User: The target is a MafI family immunity protein from Pseudomonadota: MENEIQRTIISLIQRFRGRLADELLDDYQSTAEHGEWGVAFENLCEQLFEFDVFPSEQEFQNICELGESMKIDPQKWCFLAPPKS

The starting nanobody, numbered sequentially along its chain, is: QVQLVESGGGLVQAGDSLTLSCAASGRTRSIRAFGWFRQHPGKEREFVASIRWSDDSEYYADSVKGRFTISRDDVKNMVYLQMNSLKPEDTAVYYCAAFMLADSTTGGKLKSYWGQGTQVTVSS

Computed backbone of the complex, before any changes:
Amino acid sequence: MENEIQRTIISLIQRFRGRLADELLDDYQSTAEHGEWGVAFENLCEQLFEFDVFPSEQEFQNICELGESMKIDPQKWCFLAPPKS
Amino acid sequence: QVQLVESGGGLVQAGDSLTLSCAASGRTRSIRAFGWFRQHPGKEREFVASIRWSDDSEYYADSVKGRFTISRDDVKNMVYLQMNSLKPEDTAVYYCAAFMLADSTTGGKLKSYWGQGTQVTVSS
């Protein structure tokens, strides 16, 4: 049985197909599949920040929940909040 | 290369307000977001609020939403935290943080700078 965190990270990565390069997303997916979930998550967040790809409200909530479940310091994603609509 | 200095902390009563300030100096042009964090005695540092420089997008921890407001002044390179309706559980050292990406030679890794902190104490 796959870990819930692993499935969630991979699902999150796939939501950014078309907005980040496939080569990056494939790398992060592989990283997560090999059990390095925190690394995959942090790399994704850094690339979203690098390329000004702002997650939707739902995507950002998923990022927050995932980071909290892995006990990662919010400094790694807090800057990704979408503009208020 | 970025220095952050917090100020405005102090001892107040429950229900009071305080405004914290964070002055940024040095190579501030690369800063893309600011945040406030706090550390309660004996606990890990926790997130309070953040603001993105490009579009003023704000984000707040649930525990402070509706009571705290982050804002900025780009002319002065200042970031503020307005804290209203303070509670004893808000007692902590408050830290300002600035977020940027490292230069291209490091592959775009996140770089953060932190101030030394300012104490806020809320007595009942």

Advisor: All structures and binding effects here are computed estimates, untested by experiment.

User: In CDR2, Arg52 packs against target Phe54 and hydrogen-bonds to the backbone of Phe79 and Ala81. Suppose I introduce histidine in place of Arg52. What happens to binding?

Advisor: Predicted binding decreases sharply, and the complex cannot be modeled reliably. Histidine probably lacks the reach to bond with that target backbone.

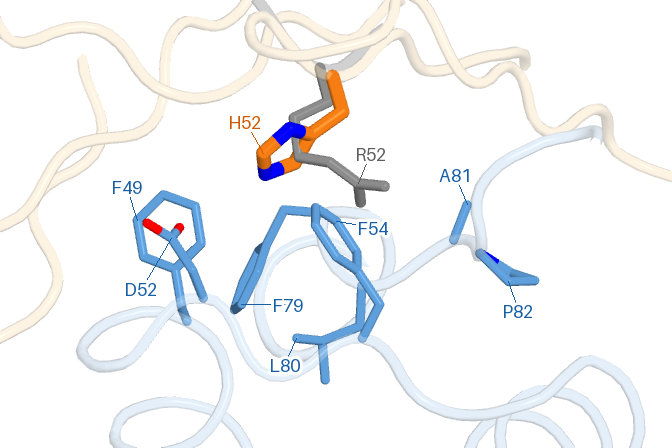
Histidine (orange) in place of Arg52 (gray), with target residues in blue, including Phe54, Phe79 and Ala81. These views use one predicted model apiece and draw its polar contacts as dashes; the text follows the consensus of the predictions, so the two can differ.

User: Tyr59, also in CDR2, rests against target Phe60, Cys64, Cys78 and Ala81. Indicate whether valine in place of Tyr59 raises, lowers or preserves binding.

Advisor: It greatly lowers predicted binding, with no dependable binding pose. Valine may be too short to cover this patch, and its side chain cannot hydrogen-bond to compensate.

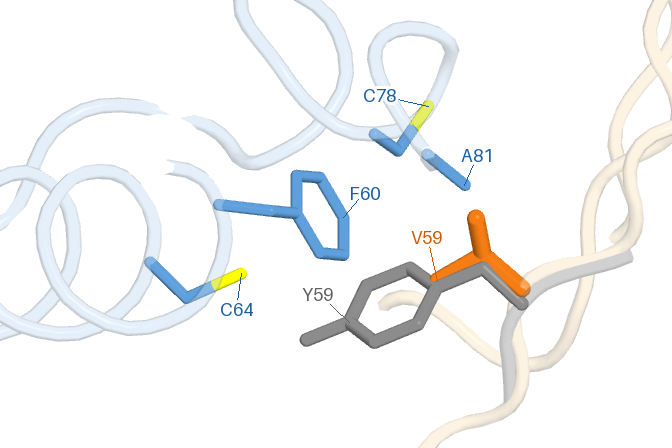
Valine in place of Tyr59, with target Phe60, Cys64, Cys78 and Ala81.

User: Phe99 in CDR3 touches target Gln75, Cys78 and Phe79. Should I prioritize asparagine in place of Phe99?

Advisor: No, predicted binding falls steeply, and the binder's placement becomes uncertain. A small polar amide is probably a poor substitute for a ring on this largely nonpolar surface.

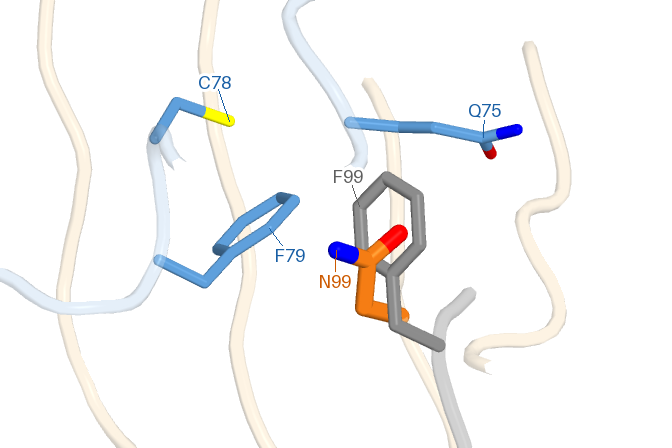
Asparagine in place of Phe99, with target Gln75, Cys78 and Phe79.

User: Its neighbor Met100 only grazes target Phe49. Does tryptophan in place of Met100 strengthen the binder's hold?

Advisor: No, predicted binding gets weaker, and no convincing complex emerges. So marginal a contact explains little, though the bulky ring might disturb CDR3.

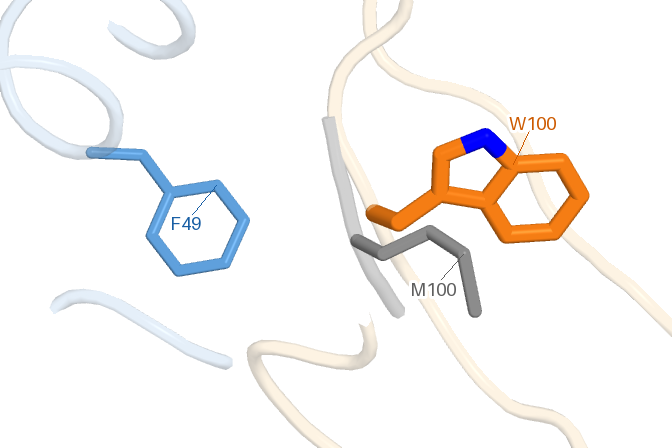
Tryptophan in place of Met100, with target Phe49.

User: Back at the tyrosine that lies against target Phe60, Cys64, Cys78 and Ala81, what happens with serine in place of Tyr59?

Advisor: Predicted binding decreases heavily, again without a trustworthy pose. Serine can hydrogen-bond, but probably reaches too little of the patch.

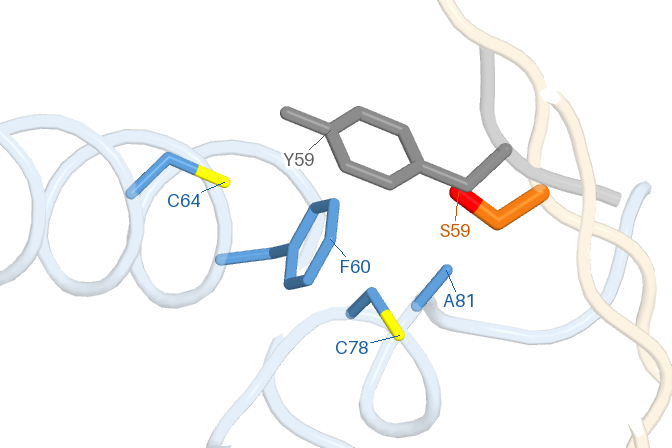
Serine in place of Tyr59, with target Phe60, Cys64, Cys78 and Ala81.

User: Ser112 in CDR3 hydrogen-bonds to target Gln75. Does threonine in place of Ser112 raise, lower or preserve binding?

Advisor: It raises predicted binding, so this becomes the parent sequence for the next step. Threonine keeps the same hydrogen bond, and the contacts do not explain the gain. Its extra methyl group may steady the local conformation.

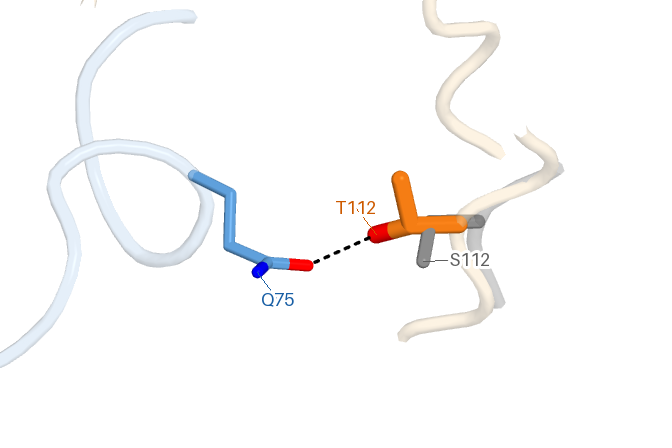
Threonine in place of Ser112, with target Gln75.

User: Leu110 in CDR3 nestles against target Glu46, Phe49, Lys76 and Phe79, and its backbone hydrogen-bonds to Glu46. Should I prioritize glutamine in place of Leu110?

Advisor: No, binding is expected to fall. Glutamine retains the Glu46 and Phe49 contacts but loses Lys76 and Phe79. Binder Arg32 also lets go of target Glu50, and binder Ser50 stops packing on target Cys78. Leucine's nonpolar tip seems better suited to the space between the two phenylalanines.

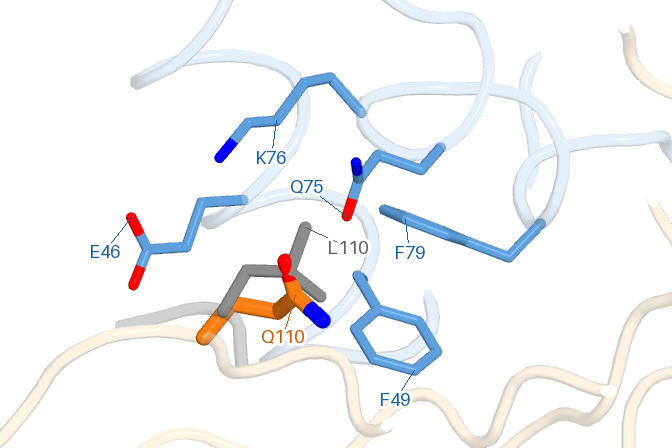
Glutamine in place of Leu110, with target Glu46, Phe49, Lys76 and Phe79.

User: Arg32 in CDR1 packs on target Phe49 and Glu50, hydrogen-bonds to both backbones and forms a salt bridge with target Asp52. Does lysine in place of Arg32 strengthen the hold?

Advisor: Yes, it strengthens predicted binding and joins Thr112 in the parent sequence. Lysine preserves the hydrogen bonds, the salt bridge and the Phe49 contact, but no longer packs on Glu50. Binder Ala33 now touches target Phe49, so the slimmer positive side chain may let CDR1 settle closer.

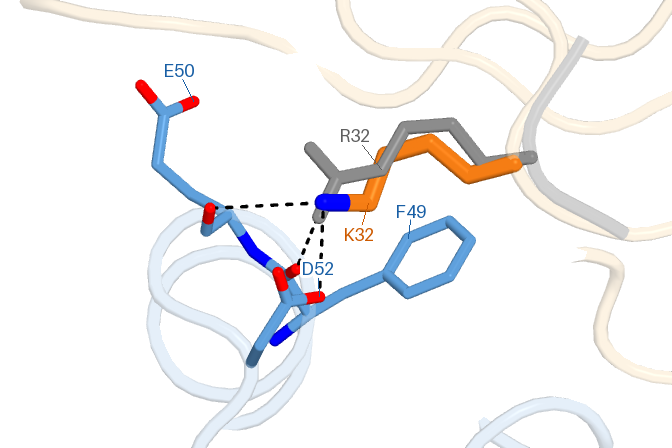
Lysine in place of Arg32, with target Phe49, Glu50 and Asp52.

User: Binder Ser50 in CDR2 touches target Cys78 and hydrogen-bonds to its backbone. Suppose I introduce phenylalanine in place of Ser50. What happens?

Advisor: Predicted binding drops sharply, leaving no reliable pose. The mutation removes the hydroxyl and probably forces a large ring into a tight space.

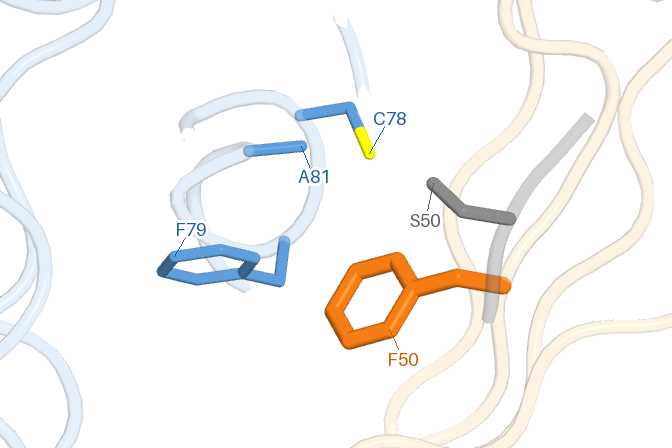
Phenylalanine in place of Ser50, with target Cys78, Phe79 and Ala81.

User: Phe34 in CDR1 has no consistent contact with the target. Indicate whether tyrosine in place of Phe34 raises, lowers or preserves binding.

Advisor: It roughly preserves predicted binding, and the parent sequence keeps Phe34. Tyrosine makes no lasting contact either, so its hydroxyl apparently adds nothing to the interface.

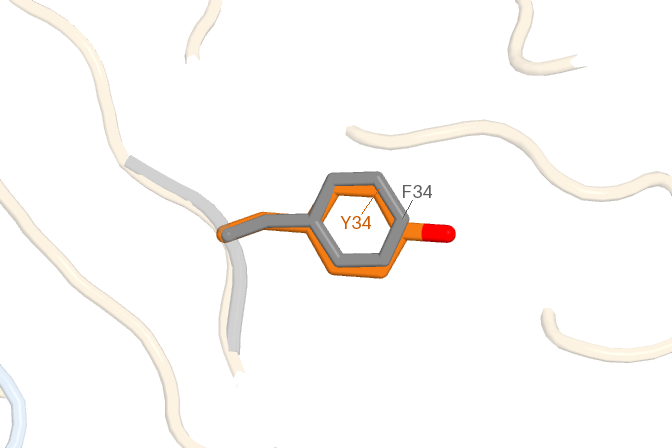
Tyrosine in place of Phe34, with no target residue close enough to draw.

User: In the current parent sequence, Tyr59 packs against target Phe60, Trp77, Cys78 and Ala81. Should I prioritize asparagine in place of Tyr59?

Advisor: Yes, predicted binding rises, and Asn59 is carried forward. It still touches Phe60 and trades the other packing for a hydrogen bond to the Cys78 backbone. Binder Ser50 stops packing on Cys78, while framework residues Phe37 and Trp114 gain contact with target Pro74 and Gln75, respectively. The amide may offer a mix of reach and polarity that valine and serine lack, although those were tried in an earlier parent sequence.

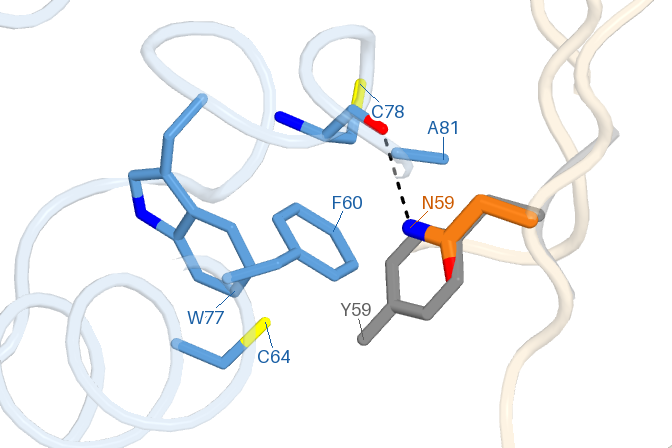
Asparagine in place of Tyr59, with target Phe60, Trp77, Cys78 and Ala81.

User: Leu110 still contacts target Glu46, Phe49, Lys76 and Phe79. Does valine in place of Leu110 strengthen the hold?

Advisor: No, predicted binding gets much weaker, and the model finds no convincing pose. Valine is nonpolar but shorter. Taken with glutamine, this suggests the site needs both leucine's length and its hydrophobic character.

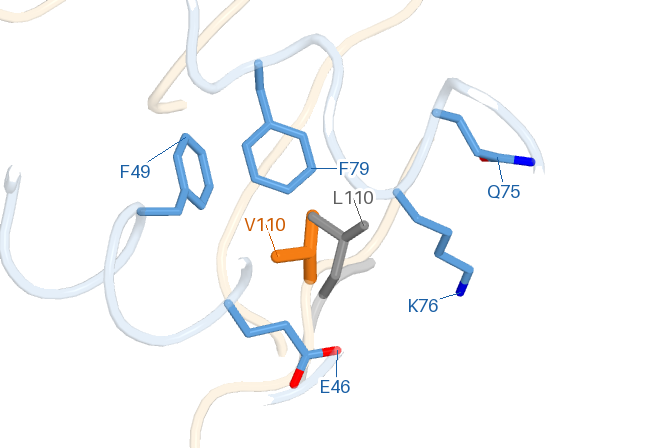
Valine in place of Leu110, with target Glu46, Phe49, Lys76 and Phe79.

User: Binder Arg52 still lies against target Phe54 and bonds to the backbone of Phe79 and Ala81. What happens with valine in place of Arg52?

Advisor: Predicted binding decreases steeply, and the complex becomes uncertain. As with histidine, the likely cause is losing a long, positive side chain that donates hydrogen bonds to the target's loop.

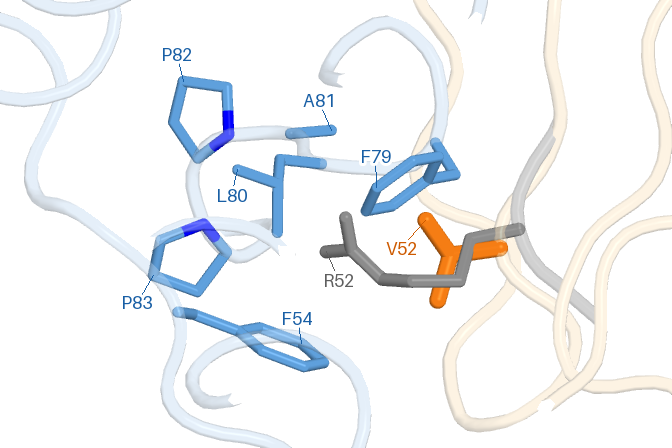
Valine in place of Arg52, with target Phe54, Phe79 and Ala81.

User: Phe99 now packs on target Phe49, Gln75, Cys78 and Phe79. Does tryptophan in place of Phe99 raise, lower or preserve binding?

Advisor: It lowers predicted binding. Tryptophan keeps those partners and even hydrogen-bonds to the Gln75 backbone. However, binder Phe37 loses target Pro74, binder Leu101 loses target Phe49, and binder Leu110 loses target Lys76. The larger ring may prop the surrounding surfaces apart.

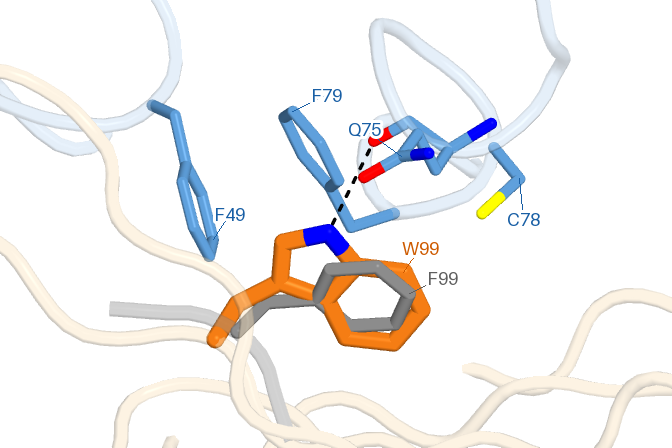
Tryptophan in place of Phe99, with target Phe49, Gln75, Cys78 and Phe79.

User: Against that same patch of target Phe49, Gln75, Cys78 and Phe79, should I prioritize leucine in place of Phe99?

Advisor: No, predicted binding falls a long way. Leucine touches only Phe49 and Phe79. Binder Ala33, Ser50 and Arg52 pick up contacts with these rings, but binder Lys32 loses its hydrogen bonds to the target backbone, and Leu101 leaves Phe49. With asparagine and tryptophan also faring worse, the site appears to suit a flat ring of phenylalanine's size.

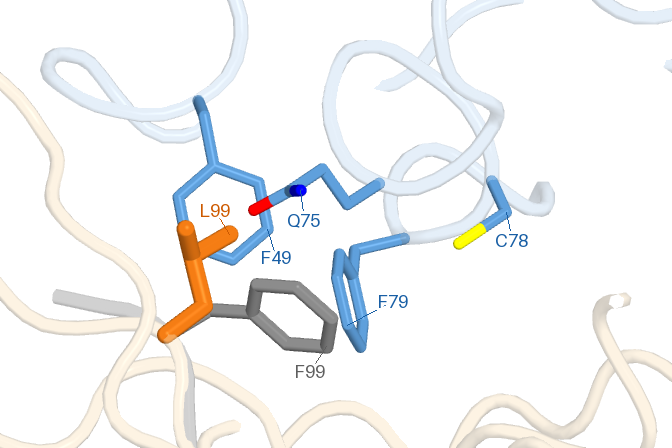
Leucine in place of Phe99, with target Phe49, Gln75, Cys78 and Phe79.

User: Asp55 in CDR2 just brushes target Pro83. Does tyrosine in place of Asp55 strengthen the hold?

Advisor: Yes, it strengthens predicted binding and enters the parent sequence. Tyrosine packs on target Asp52 and Phe54 and hydrogen-bonds to that aspartate. Binder Arg52 gains a salt bridge to target Asp52 and packs on Phe49 and Phe79, though it loses its bond to Ala81, and binder Trp114 leaves target Gln75. The ring likely covers unused surface, and removing a negative charge may free the arginine to pair with the target.

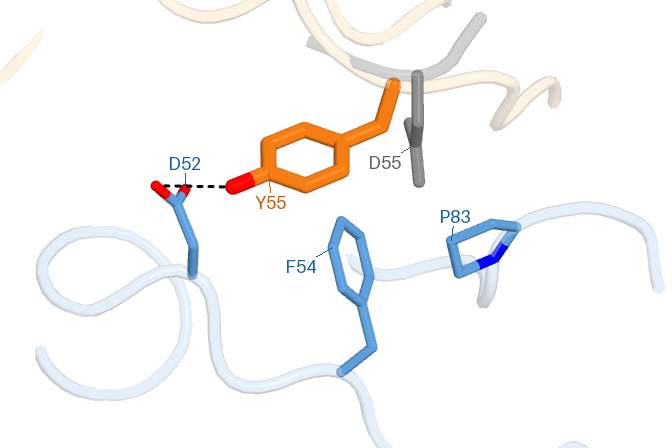
Tyrosine in place of Asp55, with target Asp52, Phe54 and Pro83.

User: Which design is best overall?

Advisor: The one carrying Lys32, Tyr55, Asn59 and Thr112, which has a confidently modeled interface and far better predicted binding than the start. Its sequence is: QVQLVESGGGLVQAGDSLTLSCAASGRTRSIKAFGWFRQHPGKEREFVASIRWSYDSENYADSVKGRFTISRDDVKNMVYLQMNSLKPEDTAVYYCAAFMLADSTTGGKLKTYWGQGTQVTVSS

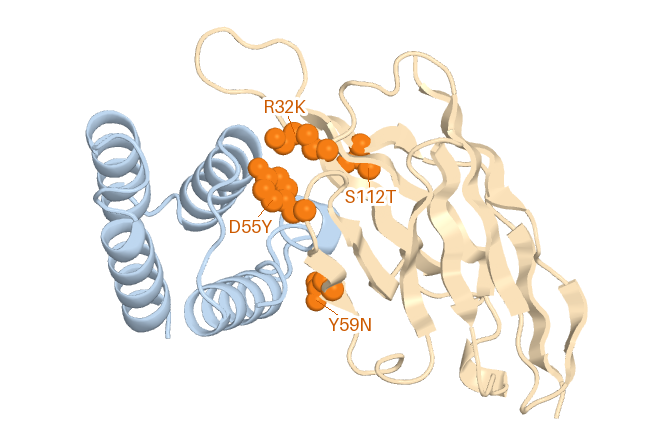
The final complex, with the target pale blue, the binder pale orange and side chains that differ from the start as orange spheres.

User: What does this target want from a binder?

Advisor: The predictions favor closely fitted nonpolar side chains around target Phe49 and Phe79: phenylalanine at binder position 99 and leucine at 110, with Leu101 alongside. Framework Phe37 and Phe47 cover target Pro74, though no step varies them.

Around this core, they favor well-placed polar groups. Binder Lys32 and Arg52 supply positive charge for target Asp52 and bond to exposed target backbone, while Tyr55 adds a ring and hydroxyl beside target Asp52 and Phe54. Binder Ser50 and Asn59 bond to the target's Cys78 backbone, and Thr112 to its Gln75.

The predictions argue against shortening binder Arg52, adding bulk at 50 or 100, using valine or serine at 59, shrinking or enlarging Phe99, and making Leu110 shorter or polar.